User: The target is an FAD-binding FR-type domain-containing protein from Myxococcia.

Target sequence: MSSGPLNAQLTSVSPVSGDVSDLRFAMVSPPRLAFEPGQFVTLAVGTDAAGQPIRRSYSLANLTRRGDELRLLIKLLPDGAASDFFGHLAPGAEVYLTGPHGFFTLDAAHAGDVVFAVTGTGLAPVLPMLDELADRPRTGRRLLFWGLRSEADIFIREELEALCARAGAELRLHLSQPGPAWPGGGGRIVQPVLQALPTLEAPTFYMVGNGAMIRELKQSLIDLGVNRKKQIRTEAFFD

Starting nanobody, numbered sequentially: QVQLQESGGGLVQPGGSLRLSCAASGTTSGGPYMGWYRQAPGKERELVASINLLGDDRYAESVEGRFTISRDNVKNTLYLQMNSLKPEDTAMYYCRDEVTESWGQGTQVTVSS

Computed backbone of the complex, before any changes:
């Protein structure tokens, strides 16, 4: 695993939901970041009372072929260090980060089906993973379960649908608190994934997001005979 | 700043076992990614094993099946269980917080008949 200091310049901030923003950065040094889909970068976004850096890690949402422009999908909570840091940045500001980090990455090859089970901004690392899968021979079905609270929390839906179409991936969007007119899936994504399991062949699972969801789904899959080491990959939110 | 302290190294005969520990301090929680590295005399430091916050782990091919990385997130402690040790495992072993890129001082493991 290789990492090093990175310098990038903010080029845009675009709200994509009530609390998620799409931030784009032009790489300065190096001029292009090499990374594997699923890896993340880390920024110092402030200093705590003891004088120590407050660090936040964000999965890279840009495609690997676009390593000249970093993309972060960031949930900005009120009165948080990250909200303060990013709220005071204007386009043109330079930031320093480290990375790429992590080994939550797409396997080099798959025996069969590929399943993504993600919540919230856990979608971020799946974007470059889907782009890479689009260029690979199919070994089976490709499913993306995306759990959110309500319709207002959905972001980048048209972009995601286009990417899923290119990757031959089936998007299953589930809302735990949908409005009455919602035509899609309700509830949390754990049960839908388990209900799909009997129809899957040699699946590999990639799980990103809420830790409780991941622990529950992982244990349920293991109880049903899924091999943890060979078939399950997990990443939790770092905040 | 994360501070890391390894312990548990020593002299062991081939086929024996050791368990290394790495205590982490200086953050409100253990780091999201932790790793064990080793450096034999005259060689570059190499990754031995790594583990994320949720317990997913990876191993160098040379130690797969013999070594187990684990972590106790309550105690902020990282472990490396080393079984079926070989003379080739002789090295200084270091723990690392992969995100802050902080290193411990190392603990010597010597496998000798």
């Amino acid at each position: 695993m290789s990492s090093g200091p990175l310098n990038a310049q903010l080029t845009s901030v675009s709200p994509v939901s009530g609390d998620v923003s799409d931030l784009r950065f032009a790489m300065v040094s190096p001029p292009r970041l090499a990374f594997e889909p699923g890896q993340f970068v880390t920024l110092a976004v402030g200093t705590d009372a003891a004088g120590q850096p407050i660090r936040r890690s964000y999965s890279l949402a840009n495609l690997t072929r676009r390593g000249d422009e970093l993309r972060l999908l960031i949930k900005l909570l009120p009165d948080g260090a990250a909200s303060d840091f990013f709220g005071h940045l204007a386009p043109g500001a330079e930031v320093y980060l480290t990375g790429p980090h992590g080994f939550f990455t797409l396997d080099a090859a798959h025996a069969g089906d590929v399943v993504f089970a993600v919540t919230g901004t856990g979608l971020a690392p799946v974007l470059p993973m889907l782009d890479e899968l689009a260029d690979r021979p199919r070994t089976g079905r490709r499913l993306l379960f995306w759990g959110l609270r309500s319709e207002a929390d959905i972001f980048i839906r048209e972009e995601l649908e286009a990417l899923c179409a290119r990757a031959g991936a089936e998007l299953r969007l589930h809302l735990s608190q949908p409005g009455p007119a919602w035509p899609g899936g309700g509830g949390r994504i754990v049960q839908p994934v388990l209900q799909a399991l009997p129809t899957l062949e040699a699946p590999t699972f990639y799980m990103v997001g809420n830790g409780a969801m991941i622990r529950e789904l992982k244990q349920s899959l293991i109880d049903l005979g899924v091999n943890r080491k060979k078939q399950i990959r997990t990443e939790a939110f770092f905040d | 700043q994360v501070q890391l302290q390894e312990s548990g190294g020593g002299l062991v005969q081939p086929g024996g076992s050791l368990r290394l520990s790495c205590a982490a301090s200086g953050t409100t929680s253990g780091g999201p990614y932790m790793g064990w590295y080793r450096q034999a005399p005259g060689k570059e430091r190499e990754l031995v094993a790594s583990i994320n916050l949720l317990g997913d782990d990876r191993y160098a091919e040379s130690v797969e099946g013999r070594f187990t990385i684990s972590r106790d997130n309550v105690k902020n402690t990282l472990y490396l269980q080393m079984n079926s040790l070989k003379p080739e495992d002789t090295a200084m072993y270091y723990c690392r917080d992969e995100v802050t890129e902080s290193w411990g001082q190392g603990t010597q493991v010597t496998v000798s008949s």

Expert: All structures and binding changes here are computed predictions, not observations.

User: Does the nanobody bind more tightly with S to V at position 29, V to T at 99 and E to Q at 101?

Expert: No, predicted binding is far weaker, with no reliable pose. In CDR3, V99 originally rests against target F40 and T42, and E101 hydrogen-bonds to target S3; CDR1's S29 has no steady contact. Added polarity beside F40 or the lost charge may hurt. The start remains the working design.

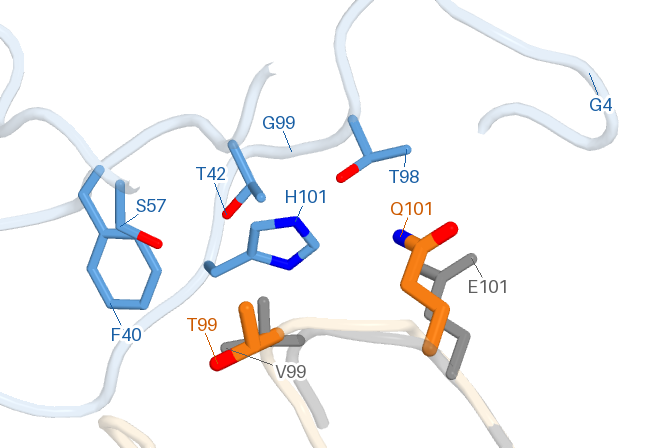
E to Q at 101 and V to T at 99 near target F40, T42 and H101, with old side chains gray, new ones orange and target residues blue. Each close-up shows one of several predicted models, with close polar atoms joined by dashes; a bond that most other predictions lack is treated as absent in the text.

User: Would P to K at position 32, I to Y at 51 and E to N at 101 beat it?

Expert: Probably not; it would fall far short. CDR1's P32 lies against target F238, CDR2's I51 grazes target F103, and E101 bonds to target S3. The variant has no dependable pose to reveal which edit matters.

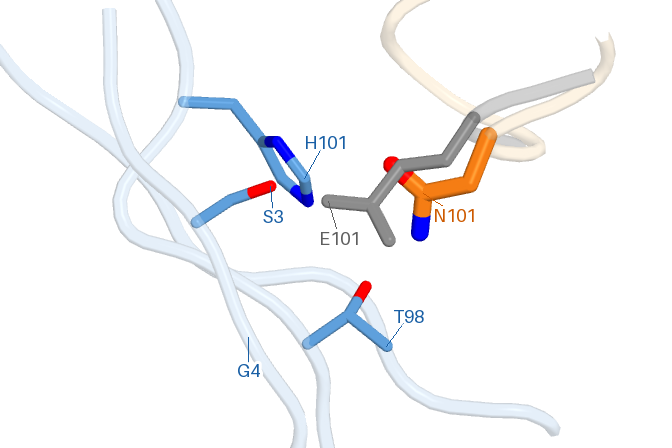
E to N at 101, overlaid on the earlier pose, near target S3 and H101.

User: Does G to L at position 30 make a stronger binder?

Expert: Yes, it is predicted to be stronger and becomes the working design. Neither residue touches the target steadily, so contacts don't explain this. Replacing flexible glycine may restrain CDR1.

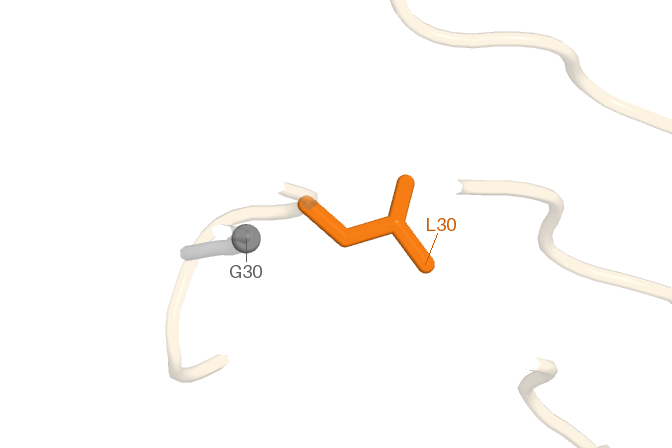
G to L at 30, with no target residue close enough to draw.

User: Gain, loss or no change from N to I at position 52 and D to Y at 57?

Expert: A large predicted loss, without a trustworthy pose. In CDR2, N52 touches target F103 and hydrogen-bonds to target T234's backbone, while D57 pairs with target K229. Isoleucine's side chain cannot make that hydrogen bond, nor tyrosine the salt bridge.

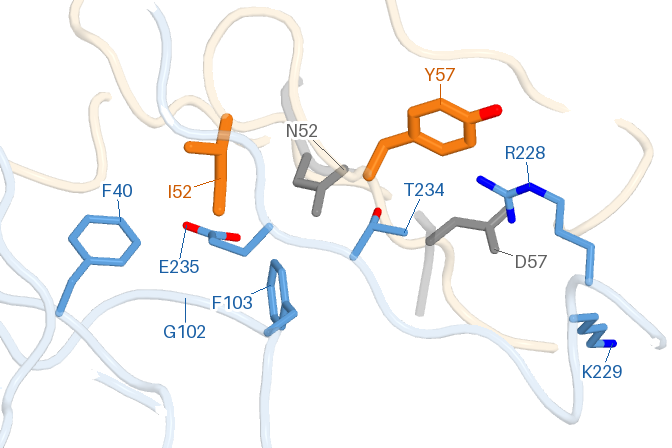
N to I at 52 and D to Y at 57 near target F103, K229 and T234.

User: Is binding tighter with L to I at position 54 and Y to L at 59?

Expert: No, it is computed to be much weaker. CDR2's L54 nestles against target I214, T234, E235 and A236, and its backbone bonds to target K218. Isoleucine keeps only A236, perhaps because it branches too near the backbone. Position 59 skims target K229 either way, but could also contribute.

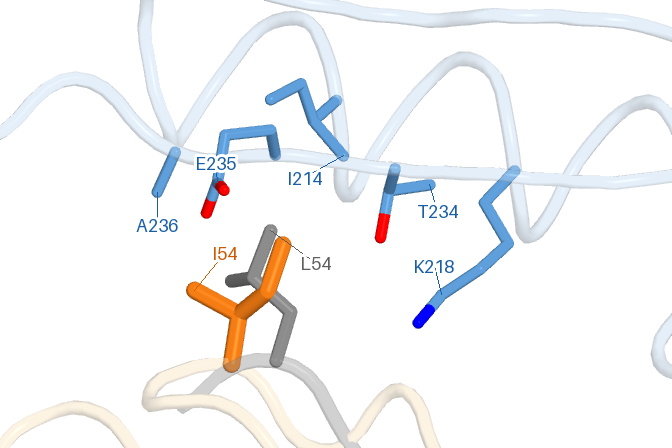
L to I at 54 near target I214, K218 and A236.

User: Would P to L at position 32 with L to M at 54 beat the working design?

Expert: Most likely, yes, so both edits carry forward. P32 has no steady contact in the working design, whereas L32 reaches target F238. M54 keeps target I214, A236 and K218, and trades T234 and E235 for the helical G211 and R215. Methionine's flexible reach may suit that helix, though the edits share the credit.

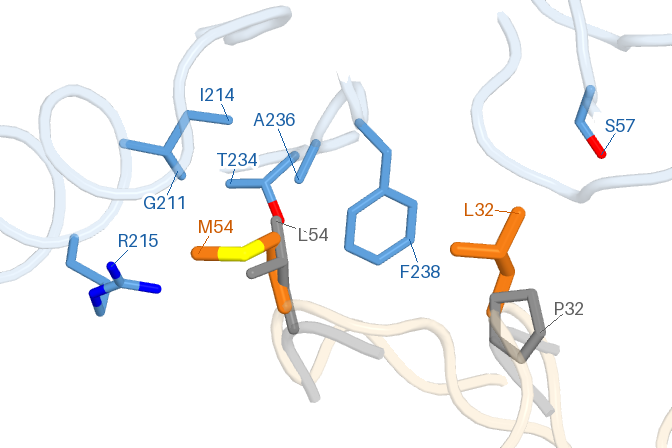
L to M at 54 and P to L at 32 near target I214, R215 and F238.

User: Do L to G at position 32, Y to L at 33 and L to F at 53 strengthen binding?

Expert: No, they are predicted to weaken it greatly. CDR1's Y33 sits against target F40, G102, F103 and E235, hydrogen-bonding to E235 and F103's backbone. Leucine loses both bonds. G32 hardly reaches target F238, which CDR2's position 53 touches either way. Lost bonding and packing plausibly both matter.

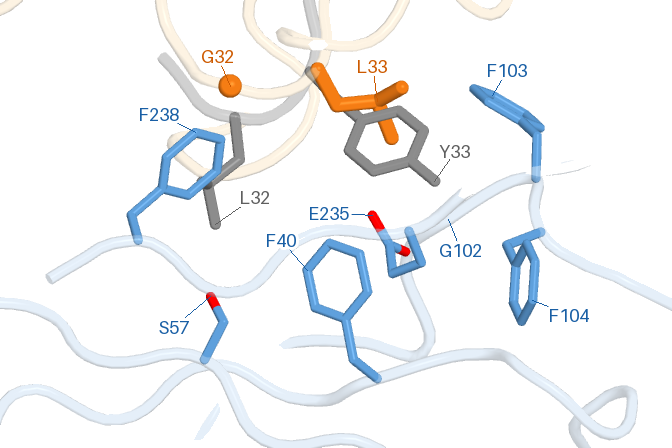
Y to L at 33 and L to G at 32 near target F103, E235 and F238.

User: Gain, loss or no change from E to A at position 101?

Expert: A large computed loss. Alanine touches target R55 instead of bonding to target S3, and binder L32 leaves target F238. Removing the negative charge may shift how the nanobody sits.

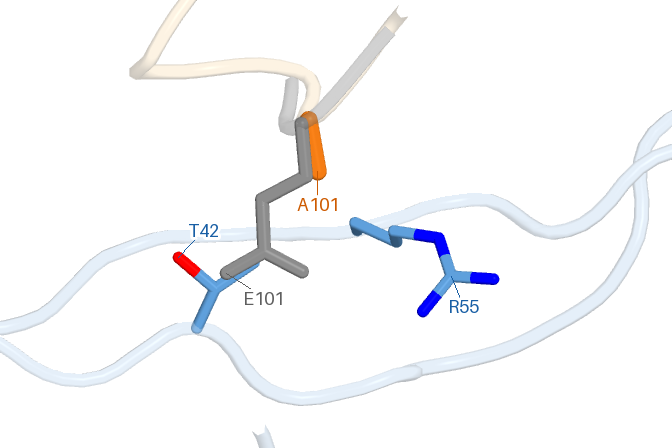
E to A at 101 near target T42 and R55, with the old binder overlaid on the new pose.

User: Does it bind more tightly with T to I at position 28, S to G at 29 and E to D at 101?

Expert: Yes, predicted binding is tighter, making this the working design. Neither CDR1 position has steady contacts before or after, D101 drops the bond to target S3, and binder L32 shifts from target F238 to F40 and F237. The gain has no clear source, but the S3 bond looks dispensable, and charge may matter more at 101.

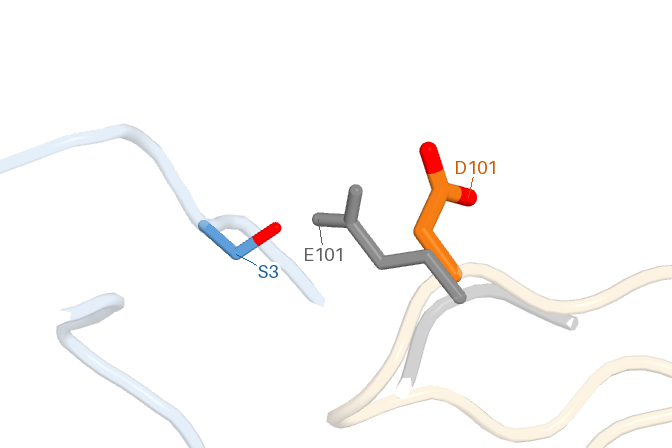
E to D at 101 near target S3.

User: Would D to Q at position 57 beat that?

Expert: Probably not; they'd be even, so D57 stays. Its salt bridges to target R228 and K229 give way to a light touch on target F103. Binder D56 picks up R228, possibly compensating.

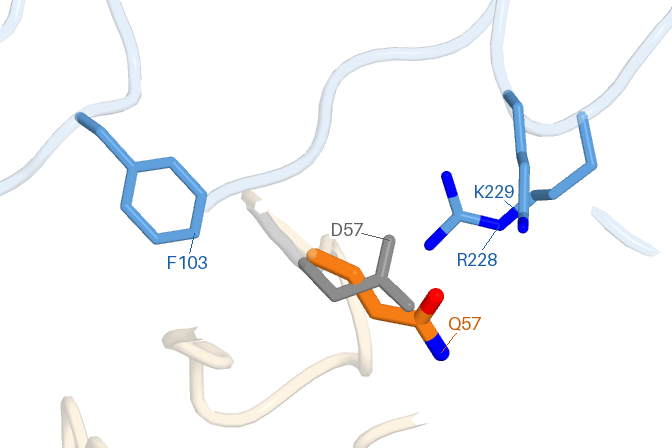
D to Q at 57 near target F103, R228 and K229.

User: Is the binder stronger with T to N at position 27, Y to R at 33 and D to F at 57?

Expert: No, it is modelled as far weaker, and its placement is uncertain. CDR1's T27 only brushes target D48 and Q52, and D57's salt bridges appear replaceable. That makes Y33 the main suspect, since arginine lacks its ring for packing against target F40 and F103.

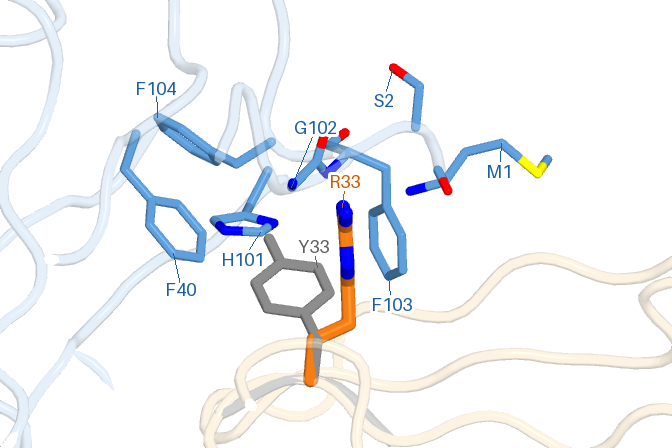
Y to R at 33, overlaid on the earlier pose, near target F40 and F103.

User: Gain, loss or no change from L to F at position 32, D to Y at 56 and R to V at 58?

Expert: A large predicted loss. In CDR2, D56 hydrogen-bonds to target T234's side chain and backbone; tyrosine bonds to target R233 instead and touches target F104. V58 still touches target F103 but loses arginine's bond to its backbone. F32 moves from target F40 and F237 to F238. The new aromatic contacts seem a poor trade for those bonds.

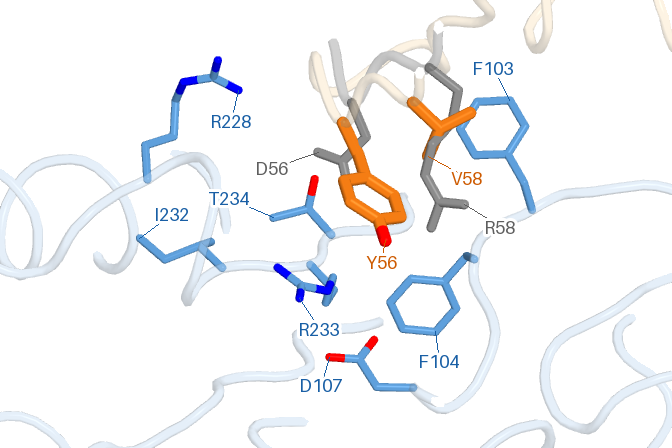
D to Y at 56 and R to V at 58 near target F103, R233 and T234.

User: Does D to S at position 57 tighten binding?

Expert: No, predicted binding is essentially unchanged, and D57 stays. Serine gives up both salt bridges and just grazes target F103, while binder D56 pairs with target R228 and binder E64 with target K229. Other acids apparently cover for it.

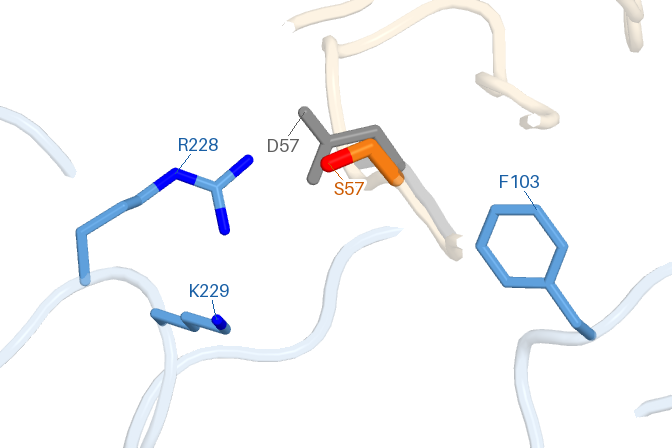
D to S at 57 near target F103, R228 and K229.

User: Would T to R at position 27 beat the working design?

Expert: Probably not; they'd be level, so T27 remains. Arginine turns a glancing contact into a salt bridge with target D48, and target R228 switches from binder D57 to D56. A charge pair at the rim may barely repay the cost of shedding water.

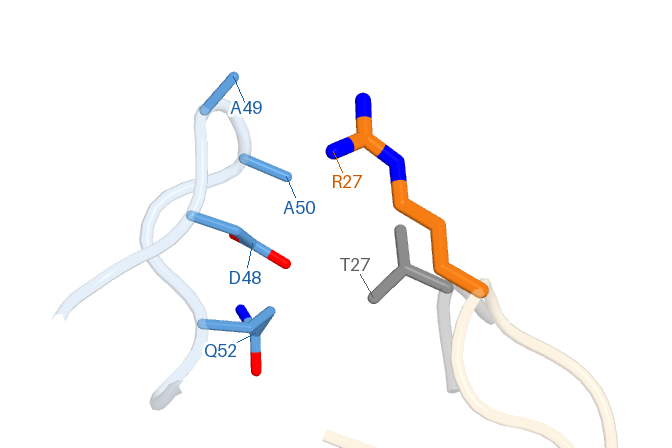
T to R at 27 near target D48 and Q52.

User: Do Y to W at position 33, S to R at 50 and V to H at 99 make a stronger binder?

Expert: No, a much weaker one is predicted. W33 keeps only target F103 and loses both of tyrosine's hydrogen bonds. CDR2's R50 presses on F103, which serine only skims. H99 still touches target F40 and adds bonds to target T42 and H101. Three larger residues may crowd this surface.

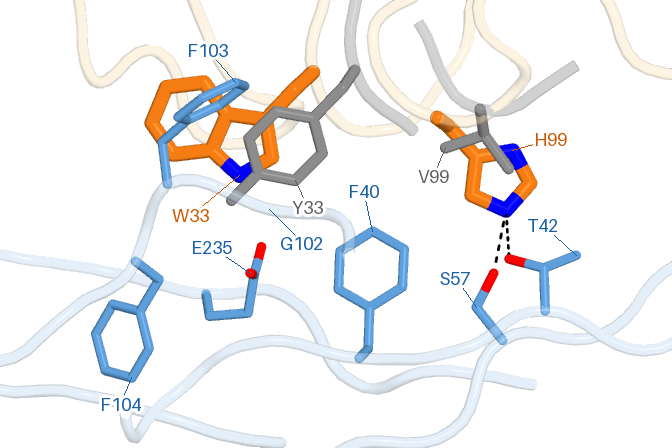
Y to W at 33 and V to H at 99 near target F40, T42 and F103.

User: Gain, loss or no change from R to F at position 58?

Expert: A large computed loss. Phenylalanine still packs against target F103 and removes a like charge near target R233, but cannot bond to F103's backbone. Binder Y33 loses its own bond there, and binder L32 leaves target F40 and F237. R58 seems to help hold the wider interface together.

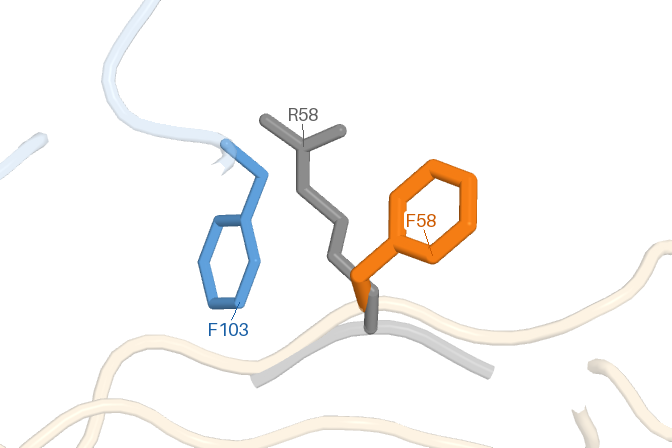
R to F at 58 beside target F103.

User: Is binding tighter with L to K at position 30, M to A at 54 and V to I at 99?

Expert: No, it is predicted to be weaker. A54 keeps the backbone bond to target K218 and touches target T234, but loses methionine's contacts with target G211, I214, R215 and A236. I99 matches valine's contacts, and position 30 still has no steady ones. Lost packing is a likely cause, though the other edits may contribute.

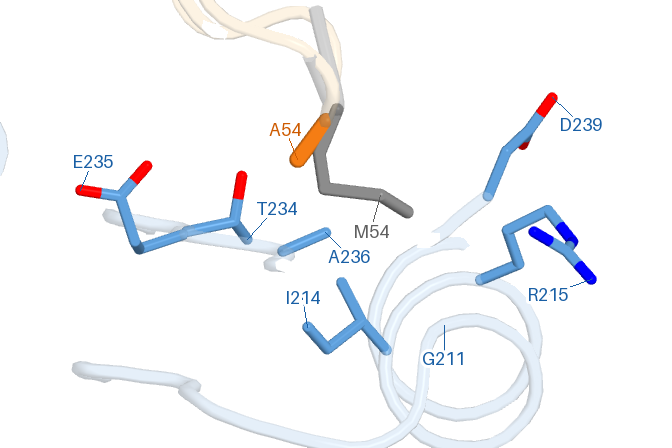
M to A at 54 near target G211, I214, R215 and A236.

User: Which design comes out best, and what does this target want?

Expert: The working design from round nine is predicted to bind far better than the start, with a confidently modelled interface. It carries I28, G29, L30, L32, M54 and D101.

Final sequence: QVQLQESGGGLVQPGGSLRLSCAASGTIGLGLYMGWYRQAPGKERELVASINLMGDDRYAESVEGRFTISRDNVKNTLYLQMNSLKPEDTAMYYCRDEVTDSWGQGTQVTVSS

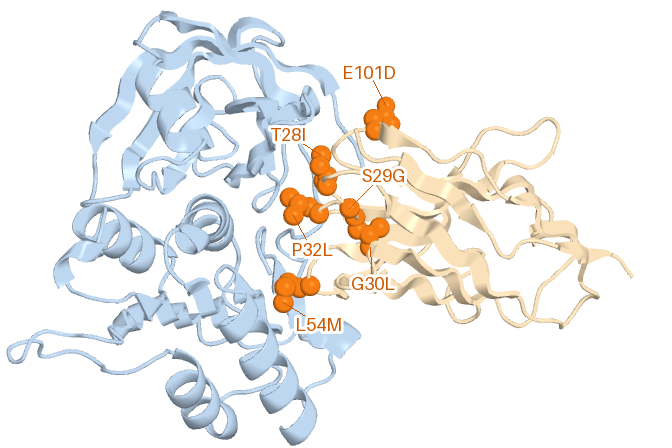
The final complex, with the target pale blue, the binder pale orange and side chains that differ from the start as orange spheres.

The predictions favor hydrophobic packing held in place by hydrogen bonds. Binder Y33 and R58 both bond to target F103's backbone, and Y33 also to target E235, while the small polar N52 and D56 bond to target T234. Around them, the favored design has binder L32, L53 and V99 covering target F40, F237 and F238, and a long, flexible M54 against the helix at target I214. Much of this rests on combined edits.

Single edits support leucine over glycine at binder position 30, arginine at 58 and an acid at 101. Position 57 tolerates glutamine or serine, and a salt bridge from 27 brings no predicted gain. The predictions argue against replacing Y33, shrinking position 54, removing the charge at 101 or trading central hydrogen bonds for hydrophobic bulk.